Designing a nanobody against the oxidative damage protection protein of Pseudomonadota

Target sequence (the protein or possibly one domain of it): MHTKIMCQHLGSLQTRFDEPPYPGKIGKVVLQYISQEAWQLWLEEQTKLINENRLSPLEHDDRKQLEQKLIHYLGLAGYLDEIQQK

Starting nanobody, numbered sequentially along the chain: EVQLQASGGGLVQAGGSLRLSCAASRSLSSFYLAGWYRQAPGKQRELVASIAYNGYTRYPDSVKGRFAISRDNAENTVYLQMNSLKPEDTAVYYCNTEDEDEEEFWGQGTQVTVSS

All structures and binding effects described here were computed, and none was measured.

Step 1. Y53F, in the nanobody's CDR2 loop, was predicted to destabilize the complex. Tyr53 had rested against target Tyr22 and hydrogen-bonded to target Gln46. Phenylalanine keeps the ring but lacks the hydroxyl, so loss of that bond was a plausible cause, although the variant could not be placed reliably on the target. The starting design remained the parent sequence, the best so far and the basis for the next change.

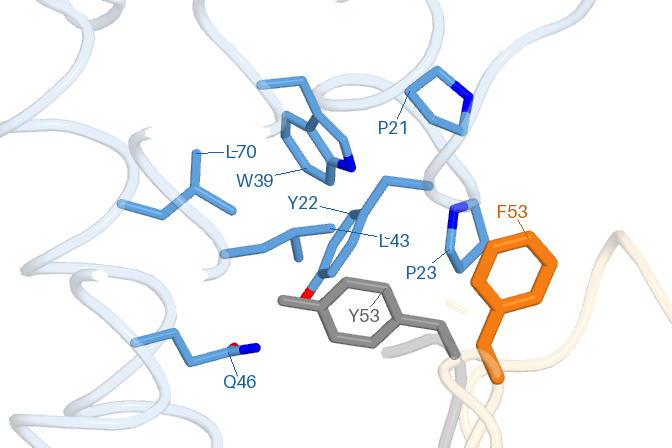
Y53F is shown with the old side chain in gray, the new one in orange, and target residues including Tyr22 and Gln46 in blue. Only one of the repeated predictions is pictured each time, with dashes for its possible hydrogen bonds; the discussion ignores those that don't recur across predictions.

Step 2. Y53F + N54L + E100Q gave a better predicted binder and became the parent sequence. Phe53 lay against target Pro21, Tyr22 and Pro23, a run of rings well suited to an aromatic side chain. Asn54 had only brushed target Gln46, Ile50 and Pro57, whereas Leu54 settled against Tyr22, and binder Tyr56 took over hydrogen bonding to Gln46. In CDR3, Glu100 had contacted target Pro23 and Gly24 and made a backbone hydrogen bond to Arg63, while Gln100 merely grazed Gly24 and Lys64. Because Y53F alone had been unfavorable, the gain seemed to depend on its companions, perhaps through the added nonpolar contact.

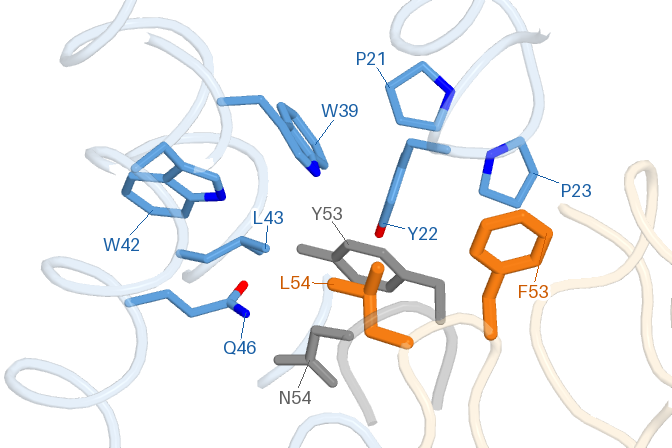
Y53F and N54L are shown with target Pro21, Tyr22, Pro23 and Gln46.

Step 3. A34T + F53Y + E102D was predicted to bind more weakly than the parent sequence and was dropped. Ala34 had made no steady contact, Phe53 had covered target Pro21 to Pro23, and Glu102 had hydrogen-bonded to target His60. A hydroxyl might have suited the nonpolar patch poorly, or the shorter aspartate might have fallen short of His60, but no dependable structure emerged to support either idea.

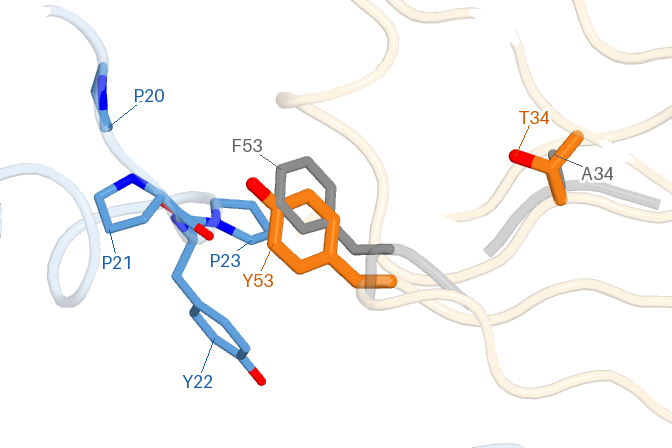
F53Y and A34T are shown with target Pro20 through Pro23.

Step 4. T57L made a poorer predicted binder, so Thr57 stayed. Both side chains at this CDR2 position only skimmed target Leu58, and the contacts did not explain the difference.

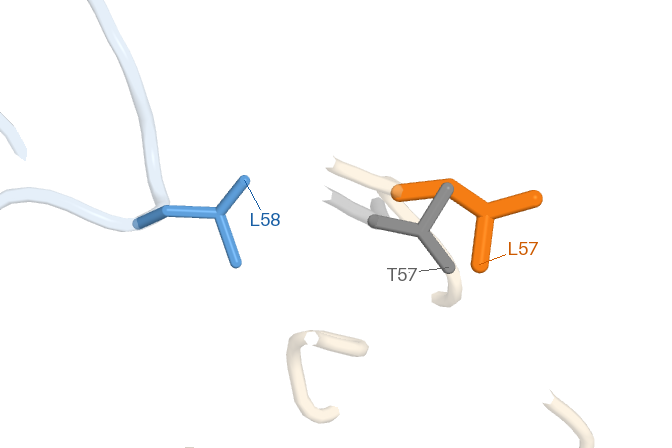
T57L is shown beside target Leu58.

Step 5. A52D + L54F + E102G was predicted to destabilize the complex greatly and was discarded. Ala52 had sat against target Leu58, Leu54 against target Tyr22, and Glu102 against target His60. The new arrangement was uncertain, but each change carried a possible cost: aspartate put a charge at a nonpolar contact, phenylalanine needed more room, and glycine removed the side chain next to His60.

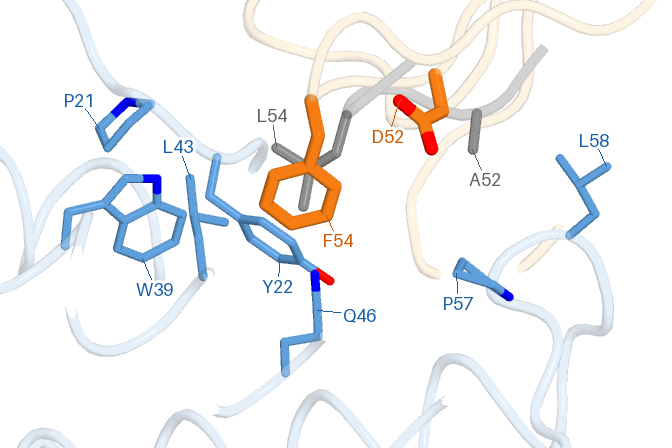
L54F and A52D are shown with target Tyr22, Trp39, Pro57 and Leu58.

Step 6. With F53R + L54R + Q100A, the nanobody was predicted to bind far worse, and the parent sequence stood. The variant had no trustworthy placement. Gln100 had only light contacts to lose, so the likelier cause was the exchange of the hydrophobic residues around target Tyr22 for long, charged arginines, which are costly to remove from water.

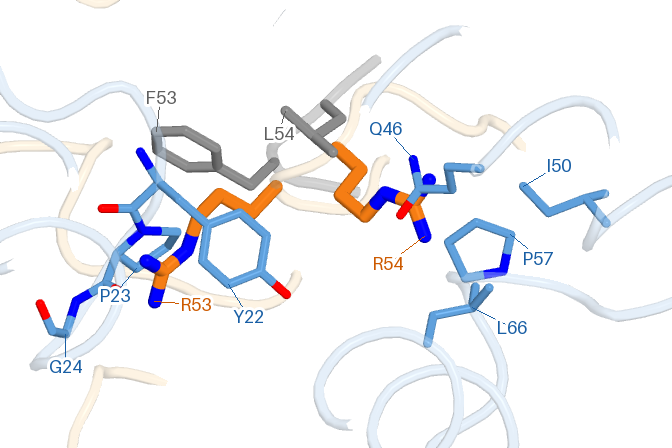
L54R and F53R, laid onto the parent sequence's pose, are shown with target Tyr22, Pro23, Gln46 and Ile50.

Step 7. T57Y + E102N was a poorer predicted binder and was not kept. Thr57 had been at the fringe of target Leu58, and Glu102 had bonded to target His60. Asparagine is shorter than glutamate and uncharged, which may have mattered near His60 and the basic Arg63. With the geometry unresolved, the bulk of Tyr57 could also have been responsible.

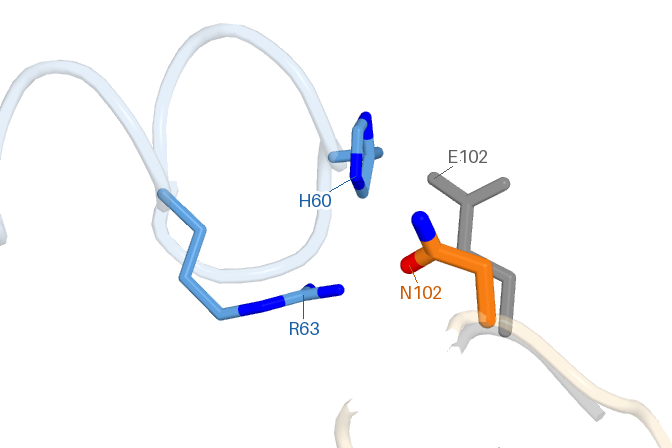
E102N is shown with target His60 and Arg63.

Step 8. T57M + R58Y was predicted to bind much more weakly and was set aside. Binder Arg58 had done two jobs, leaning on target Leu58 and forming a salt bridge with target Glu59. The new contacts could not be established, but tyrosine cannot supply that positive charge. This loss probably outweighed the change at the peripheral Thr57, though the two were not separated.

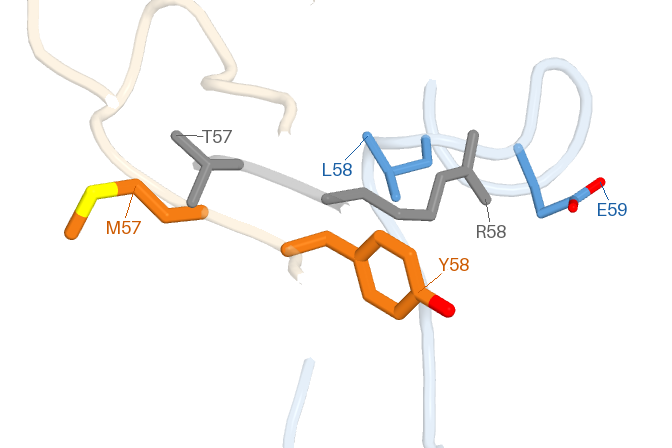
R58Y and T57M are shown with target Leu58 and Glu59.

Step 9. I51V + L54S produced a far poorer predicted binder, leaving the parent sequence unchanged. Ile51 had scarcely reached target Leu58, whereas Leu54 had lain against target Tyr22. A small, polar serine would cover little of that ring, which made L54S the stronger suspect, although the variant's position on the target was unclear.

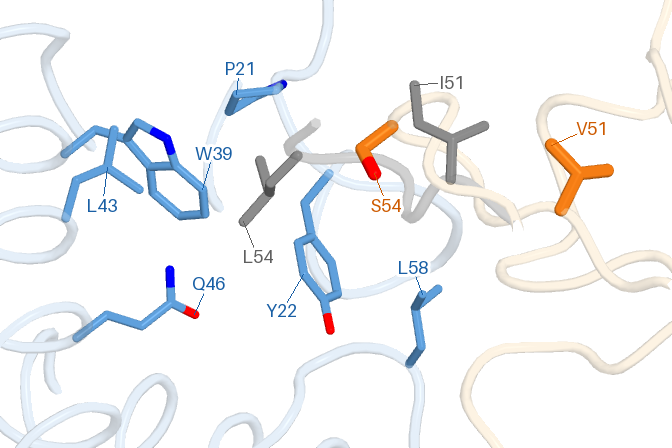
L54S and I51V are shown with target Tyr22, Leu43, Gln46 and Leu58.

Step 10. F31L + R58N + E102Y was predicted to destabilize the complex severely and was rejected. Phe31, in CDR1, had made only glancing contact with target Pro23. No reliable complex was obtained, but the salt bridge from binder Arg58 to target Glu59 was necessarily gone, and the hydrogen bond from Glu102 to target His60 was at risk. Either could have contributed.

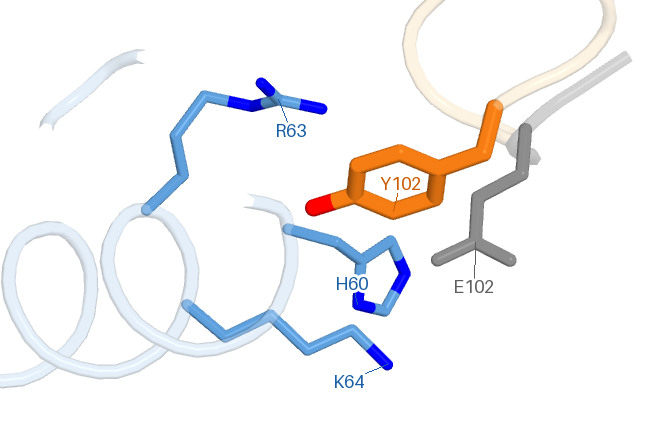
E102Y is shown with target His60, Arg63 and Lys64.

Step 11. L54N, a return to the starting residue, was predicted to bind far more weakly, so Leu54 was retained. This single change showed how heavily the parent sequence relied on the leucine. Asparagine is similar in size but polar, suggesting that hydrophobic contact with target Tyr22 was what counted. Where Asn54 would sit in this variant remained uncertain.

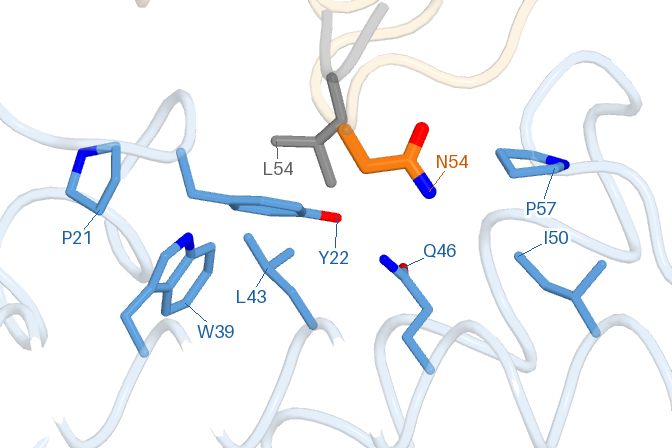
L54N is shown with target Tyr22, Gln46, Ile50 and Pro57.

Step 12. F53S + E102Y was predicted to bind worse and was not carried forward. Serine removed the ring that had covered target Pro21 to Pro23, and tyrosine replaced the acidic partner of target His60. Both were plausible losses, but they came together and the variant could not be positioned with confidence.

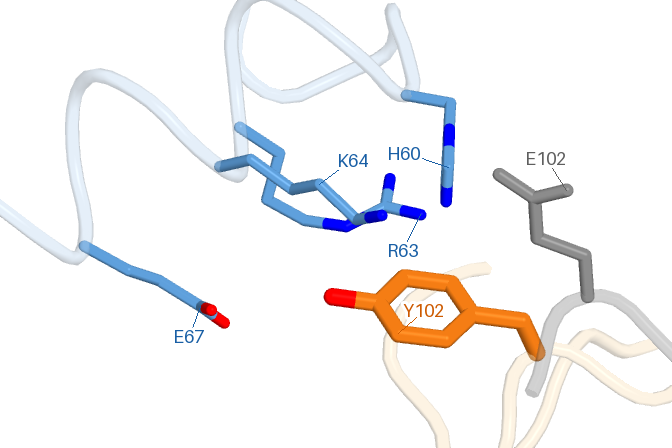
E102Y is shown with target His60, Arg63, Lys64 and Glu67.

Step 13. Y32D + L54N was a much poorer predicted binder and was dropped. Tyr32, in CDR1, had contacted target Tyr22, Pro23 and Arg63, and Leu54 had shared Tyr22; their replacements had no dependable placement. Since L54N alone had already caused a large loss, the result said little about aspartate at position 32.

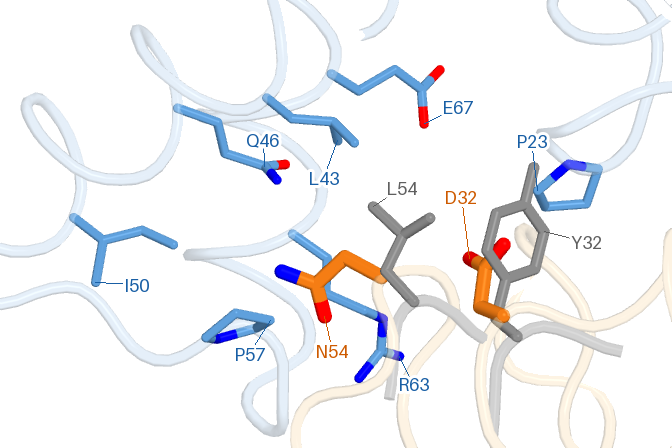
Y32D and L54N are shown with target Pro23, Gln46, Arg63 and Glu67.

Step 14. Y32K was predicted to bind much more tightly and became the parent sequence. Tyr32 had lain against target Tyr22, Pro23 and Arg63. Lys32 kept the Pro23 contact and formed a salt bridge with Glu67 on a target helix, while binder Glu102 gained contact with target Lys64. Lysine's nonpolar stem and charged tip probably suited this mixed surface. Like charges also came close, Lys32 to target Lys64 and Glu102 to target Glu67, but the gains apparently outweighed any repulsion.

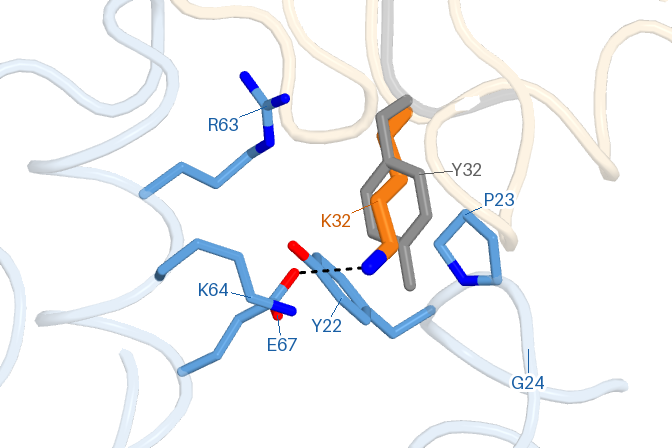
Y32K is shown with target Pro23, Arg63, Lys64 and Glu67.

Step 15. L33V + A34M was predicted to stabilize the complex further, and both changes joined the parent sequence. Leu33 had rested on target Leu58, whereas the smaller Val33 only brushed Pro57, Leu58 and Arg63. Neither Ala34 nor Met34 touched the target steadily. The contacts therefore did not explain the gain, and neither change could be credited alone.

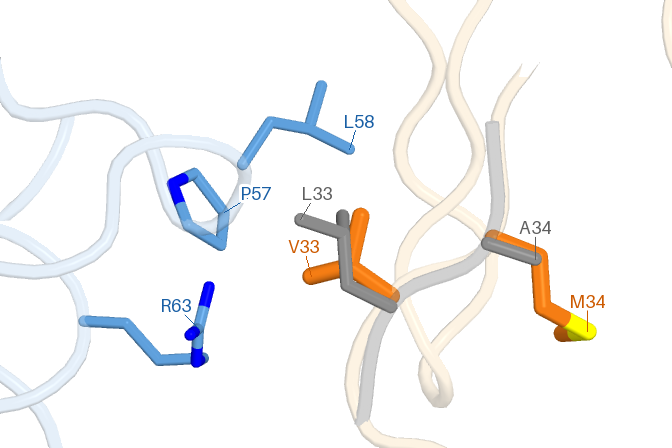
L33V and A34M are shown with target Pro57, Leu58 and Arg63.

Step 16. T57L was predicted to bind about as well as the parent sequence and was not adopted. Threonine and leucine again made only marginal contact with target Leu58. The same change had been unfavorable in step 4, so its effect seemed to depend on the surrounding sequence.

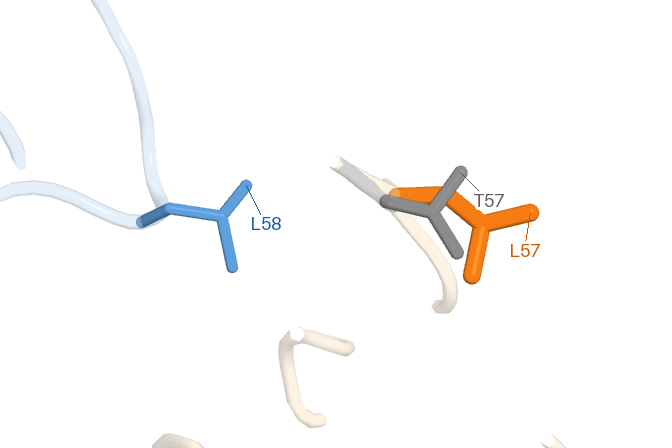
T57L is shown next to target Leu58.

The best design came from step 15 and carried Y32K + L33V + A34M + Y53F + N54L + E100Q. It was predicted to bind far better than the starting nanobody, with moderate confidence in the modelled interface.

Final sequence: EVQLQASGGGLVQAGGSLRLSCAASRSLSSFKVMGWYRQAPGKQRELVASIAFLGYTRYPDSVKGRFAISRDNAENTVYLQMNSLKPEDTAVYYCNTEDQDEEEFWGQGTQVTVSS

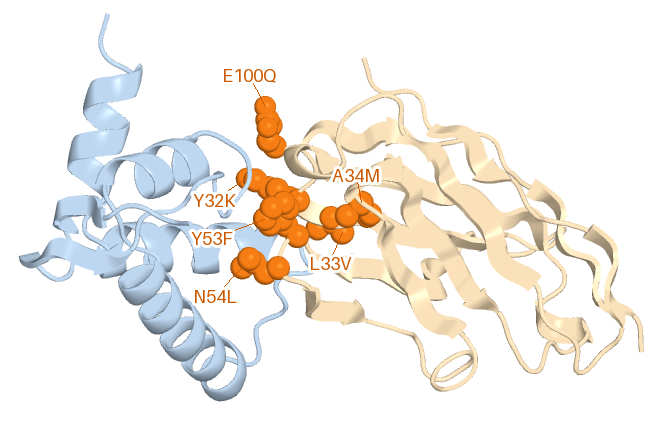
The whole final complex is shown with the target in pale blue, the nanobody in pale orange, and side chains that differ from the start as orange spheres.

Against this target, the predictions favored a hydrophobic CDR2 patch supported by charge pairs. Binder Phe53 and Leu54 covered the target loop from Pro21 to Pro23, with the clearest evidence for leucine against Tyr22; phenylalanine at 53 was favored only in combination. Gln100 met the same loop at Pro23 and Gly24 in the final model. The small Ala52 against target Leu58 and the aromatic Tyr56 against target Ile50 and Pro57 extended the nonpolar contact.

Among charged residues, the predictions most clearly favored lysine at binder position 32, paired with target Glu67. They also supported keeping Arg58 opposite target Glu59, and Glu102 beside target His60 and Lys64, with which it finally formed a salt bridge, although those two binder positions were only changed alongside others. Binder Glu98, never varied, hydrogen-bonded to target His60 and paired with target Arg63. The predictions argued against polar or charged residues at 54 and found no benefit in larger residues at 57. Less directly, they disfavored losing the ring at 53, putting a charge at 52, and removing the charges at 58 and 102.